# Review of a minibinder against a bacterial winged helix-turn-helix protein

The starting design was a 78-residue minibinder that lay with its first and third helices against a bacterial winged helix-turn-helix domain-containing protein.

Target sequence: PRPSEDEKEIIRIGQLEVNQLEHKVSVGGSEVVLTLKEYELLRKFLQHPGIVFSRDKLLNDIWGYEFSGETRTVDVHIRTLRQKLGEAGELIETIRGVGYRMAAVK

Starting design: MRPLTEEEAKAIVSAMHNIFVDIIMKYNLDEDEKEILKEMMRESAAILGRRLARRLGGKISAEVLYKKIYRSFSALLN

On binder helix 1, S14 and H17 met target E70, D22 formed a salt bridge with target R72, and V21 and M25 covered the helical surface around target V76. Binder N28, in the following loop, hydrogen-bonded to target R79 and Q83. On helix 3, A75 rested on target F67, and L76 on target T73 and V76. All structures and binding effects here are computed judgments of a modelled interface, not measurements.

## N18V, V21E and I24Q

In helix 1, V21 sat against target R72 and V76, while N18 grazed R72 and I24 grazed V76 and R79. With all three replaced, predicted binding was reduced relative to the starting design. The variant had no reliable pose, but glutamate may have been a poor neighbor for the nonpolar target V76.

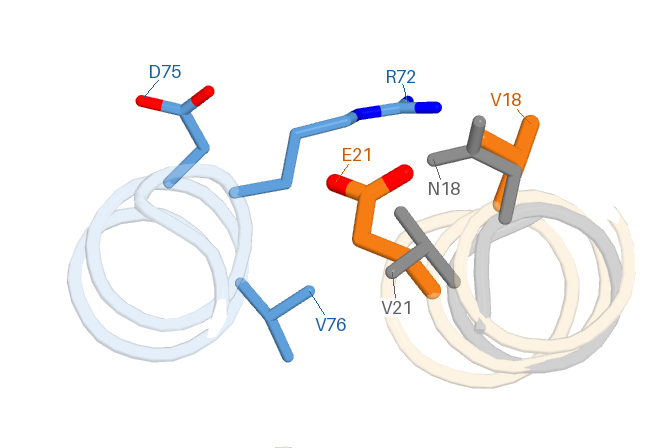
V21E and N18V overlaid on the earlier pose, with old side chains gray, new ones orange, and target R72, D75 and V76 blue. Each close-up shows one of several predicted models, with close polar atoms joined by dashes; the text goes by what most predictions agree on, which may be fewer bonds.

## V21H, I24L and L76F

This variant changed three residues around target V76, including L76, which also touched target T73. It was expected to be a far weaker binder than the start. Its placement was uncertain, though the two new rings may have been too bulky.

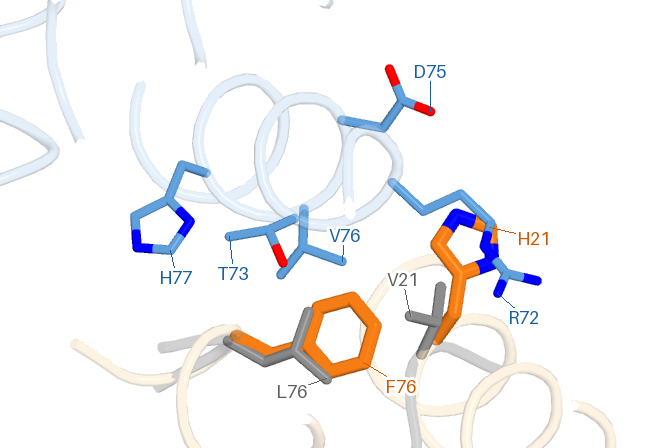
L76F and V21H beside target R72, T73, V76 and H77.

## V21F and S72V

Phenylalanine replaced the valine lying on target R72 and V76, and valine replaced S72, which skimmed the target loop at F67, G69 and E70. The pair was inferior by the score. No dependable contacts emerged; crowding at binder position 21 was one possible cause.

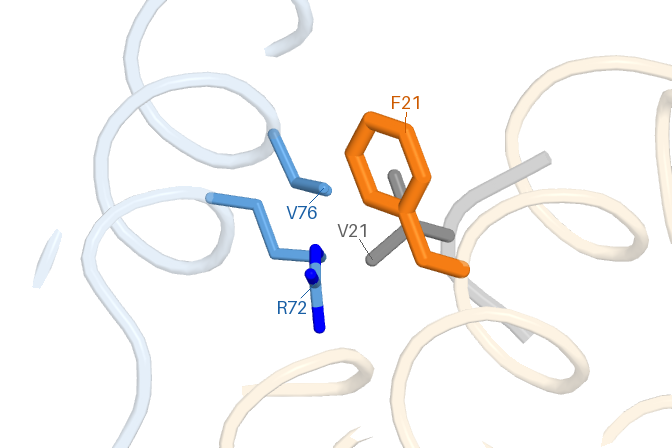
V21F with target R72 and V76.

## M25E and A75L

Binder M25 spanned target D75, V76 and R79, and A75 touched target F67. Editing both sharply reduced predicted binding and left the pose unresolved. Glutamate could have been repelled by target D75, or leucine could have crowded F67.

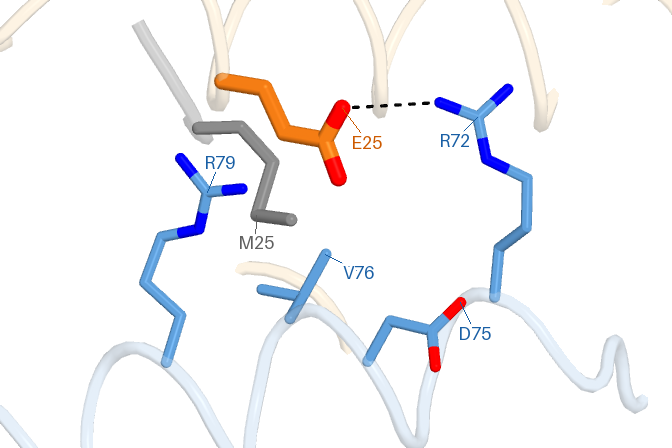
M25E among target R72, D75, V76 and R79.

## V21L and L76R

Both V21 and L76 leaned on target V76; one became larger and the other charged. The variant was predicted to bind much more weakly. It could not be placed with confidence, but arginine plausibly suited this nonpolar contact poorly.

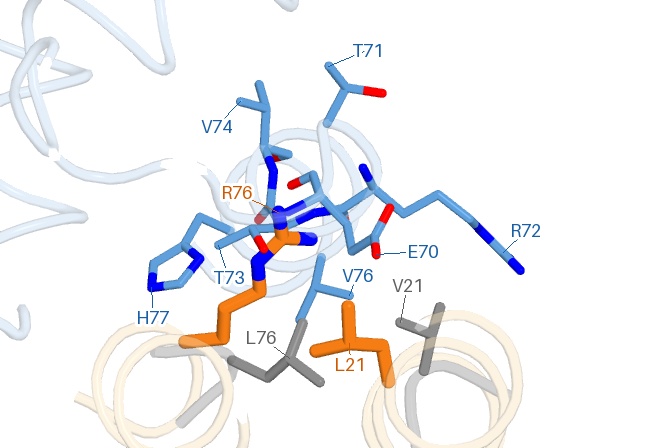
L76R and V21L overlaid on the earlier pose, near target R72, T73, V76 and H77.

## A75G and N78G

Glycines replaced A75, which lay on target F67, and the terminal N78, which brushed target T35, K37 and H77. By the score, the result was far inferior. No trustworthy pose remained, perhaps because glycine removed packing and loosened the end of helix 3.

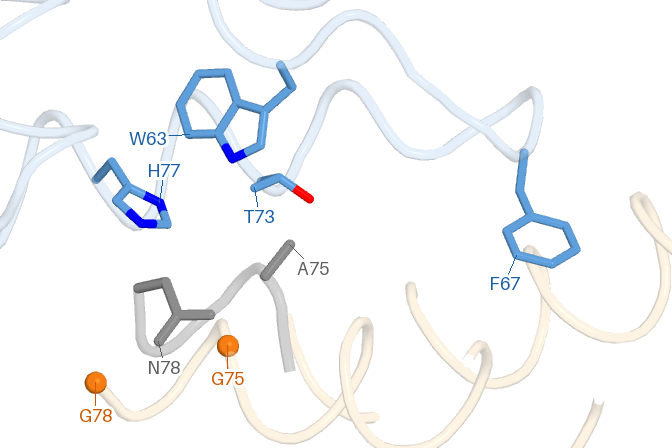
A75G and N78G near target W63, F67, T73 and H77.

## R71I and S72R

These helix 3 neighbors made only glancing contacts, R71 with target E66 and F67, and S72 with target F67, G69 and E70. The edited design was expected to be a weaker binder. With its position uncertain, contacts offered no explanation.

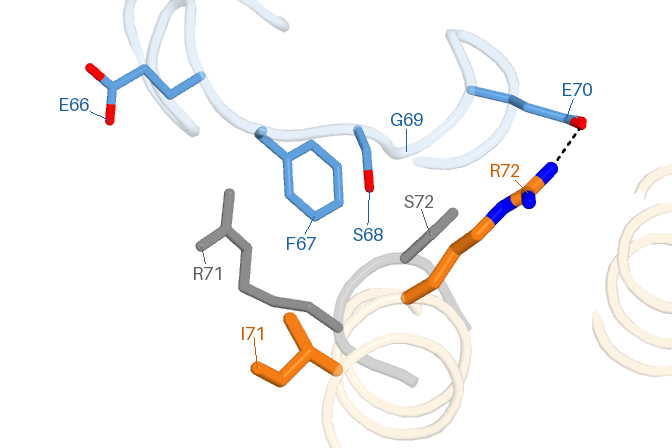
S72R and R71I along target residues E66 to E70.

## N18E and N78T

Binder N18 lightly touched target R72, and N78 sat loosely by target T35, K37 and H77. Predicted binding was essentially unchanged, so the starting design remained the current lead. E18 formed a salt bridge with target R72, and T78 made a backbone hydrogen bond to target T35. These polar contacts may have gained little over contact with water.

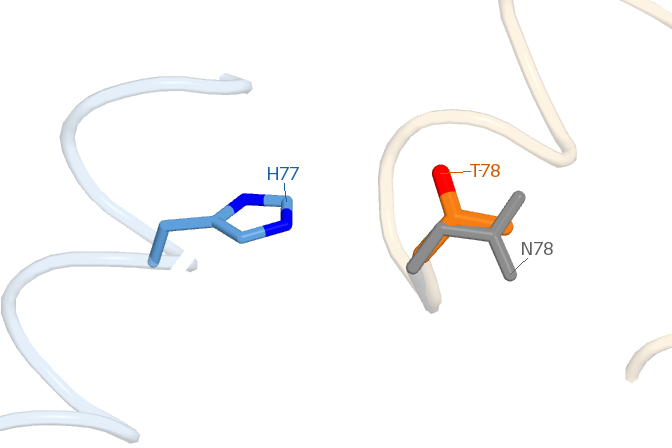
N78T next to target H77.

## I24A and M25A

Alanines replaced I24, at the edge of target V76 and R79, and M25, which covered both along with target D75. Predicted binding was greatly reduced, with no convincing pose. Since both variants lacking M25 fared badly, its long nonpolar side chain probably mattered, although it was never edited alone.

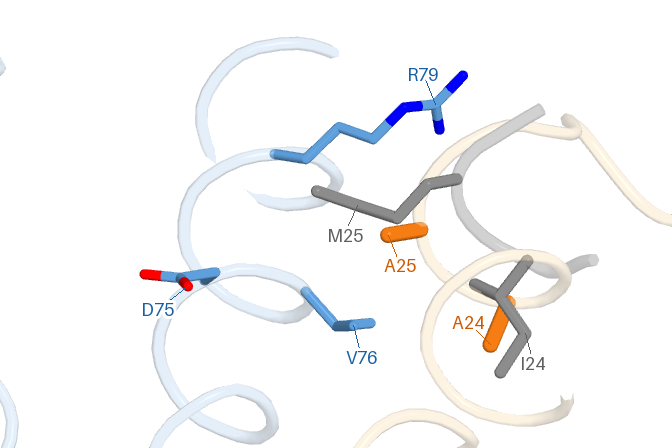
M25A and I24A overlaid on the earlier pose, with target D75, V76 and R79.

## V21L and Y27N

Leucine again replaced the valine on target R72 and V76, now alongside an edit to loop residue Y27, which grazed target R79. A much weaker binder was predicted, and its placement was unresolved. Every variant enlarging V21 had lost ground, suggesting limited room there, though each carried other edits.

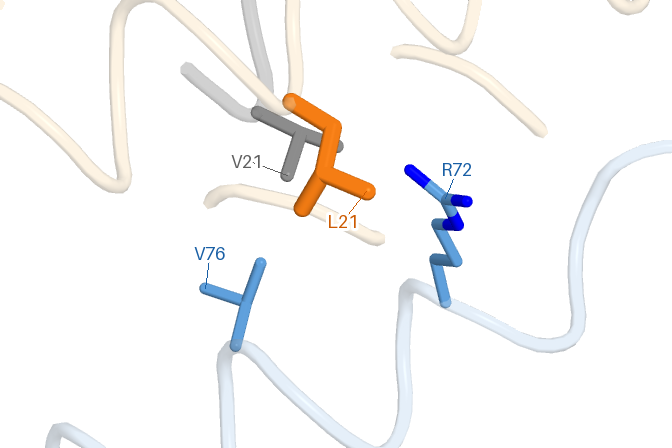
V21L facing target R72 and V76.

## S14R, S72I and N78D

Binder S14 hydrogen-bonded to target E70, S72 skimmed the same loop, and N78 brushed target T35, K37 and H77. This variant was predicted to bind far more tightly and became the current lead.

R14 lay against target E70 and formed a salt bridge with it, while I72 settled on target S68 and G69. D78 made backbone hydrogen bonds to target T35 and H77, hydrogen-bonded to W63 and rested against K37. Complementary charges at two separate sites, plus closer packing on the loop, probably contributed, but the individual shares were unknown.

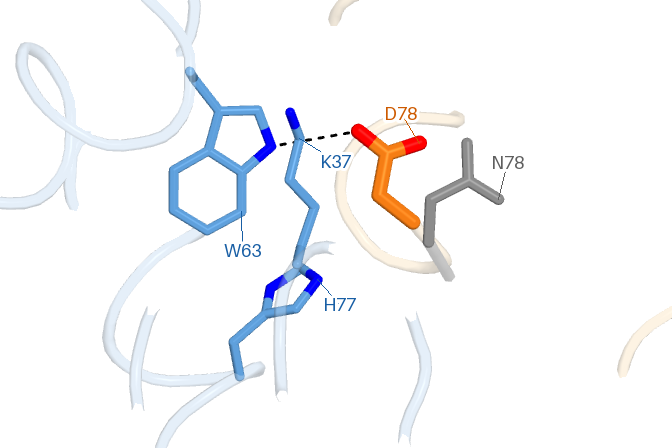
N78D with target K37, W63 and H77.

## K10R and V21A

In the current lead, K10 had no consistent target contact, and V21 still touched target R72 and V76. Predicted binding improved, and both edits were kept. R10 likewise found no steady partner, and A21 retained only the R72 contact. Elsewhere, binder H17 gained a hydrogen bond to target T73, while M25 lost its contact with target D75. The smaller alanine may have let helix 1 seat better, consistent with the results for larger residues.

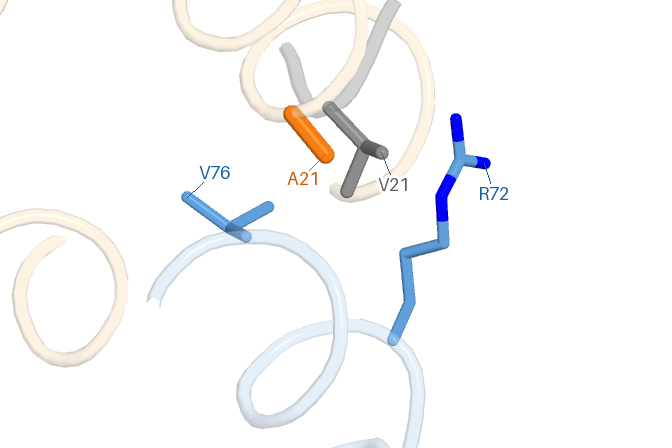
V21A beside target R72 and V76.

## D22W and R71L

Binder D22 paired with the charge of target R72, and R71 by now lay against target F67. Replacing them gave a design far inferior by the score, without a credible pose. Loss of the salt bridge was a likely cause, though R71L could also have contributed.

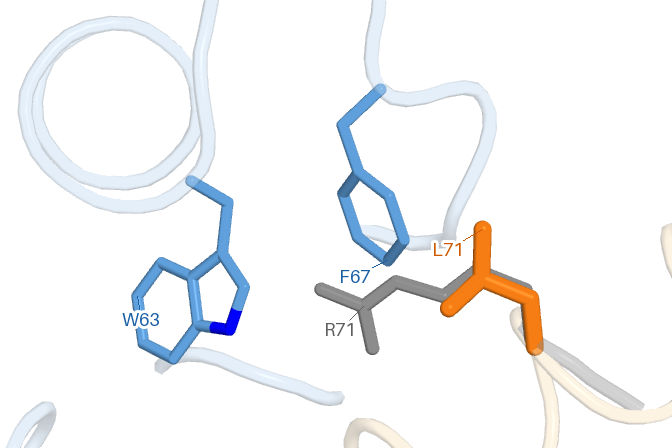
R71L near target W63 and F67.

## M16E and R42K

Neither M16 in helix 1 nor R42 in helix 2 had a lasting contact with the target. The variant was expected to be a stronger binder and became the current lead. The new residues made no steady contacts either, but binder R10 gained a salt bridge with target E70 and hydrogen bonds to the backbone of target S68 and G69. The effect seemed indirect, and the contacts did not show how it arose.

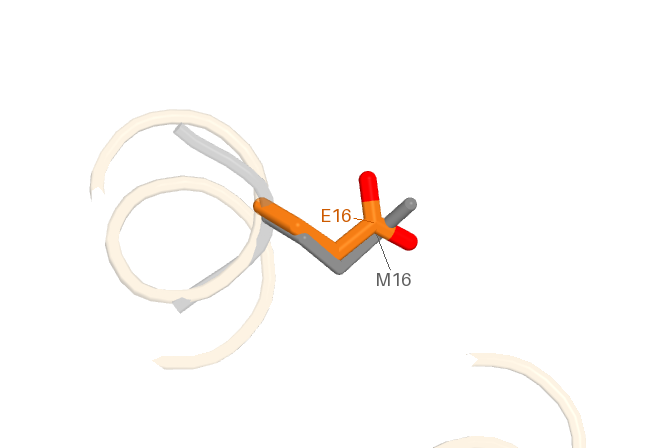
M16E, with no target residue close enough to be drawn.

## R14D and H17I

Binder R14 formed a salt bridge with target E70, while H17 touched target E70 and R72 and hydrogen-bonded to T73. Predicted binding was much reduced, and the edits were dropped. D14 put a negative charge beside target E70, and I17 kept the packing but lost the hydrogen bond. Binder R10 also lost its bond to target G69. Repulsion and lost polar contacts were the likely reasons.

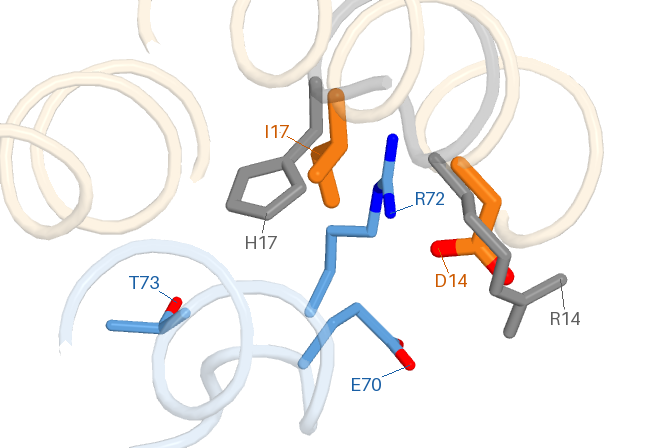
H17I and R14D with target E70, R72 and T73.

## I72L and D78W

Binder I72 rested on target G69, and D78 engaged target T35, K37, W63 and H77. The variant was predicted to bind far more weakly than the current lead. L72 preserved its contact, but W78 only grazed target K37, W63 and H77, and binder R10 lost its bonds to the target loop. The bulky, uncharged tryptophan probably could not replace aspartate's polar network.

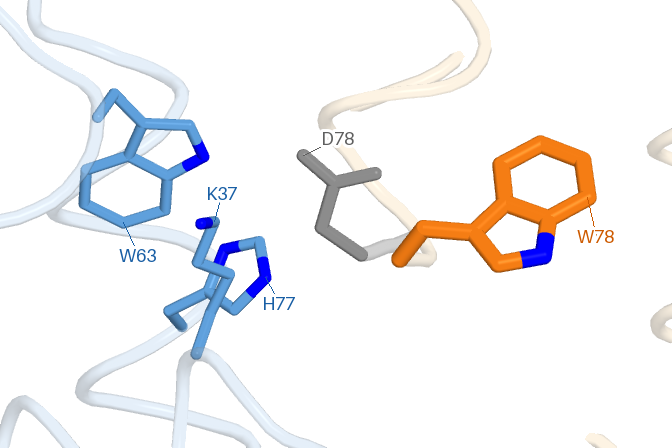
D78W beside target K37, W63 and H77.

## The final design and what the target favors

The best design carried K10R, S14R, M16E, V21A, R42K, S72I and N78D. It was predicted to bind far more tightly than the start, with a confidently modelled interface.

Final design: MRPLTEEEARAIVRAEHNIFADIIMKYNLDEDEKEILKEMMKESAAILGRRLARRLGGKISAEVLYKKIYRIFSALLD

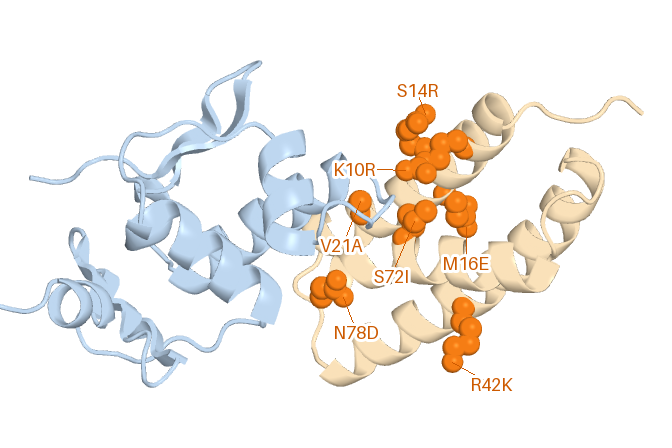
The final complex, with the target pale blue, the binder pale orange, and side chains that differ from the start as orange spheres.

The predictions favored arginines at binder positions 10 and 14 facing target E70, histidine at 17 bonding to target T73, and aspartate at 22 opposite target R72. They also favored aspartate at 78, among target T35, K37, W63 and H77. For packing, they preferred a small residue at 21, nonpolar I24, M25 and L76 around target V76, R71 and A75 on target F67, and isoleucine at 72 on target G69.

They disfavored variants with anything larger than valine at 21, charge at 25 or 76, an acid at 14, glycines near the C-terminus, or tryptophan at 22 or 78. Because edits always came in groups, each preference for a single position remains an inference.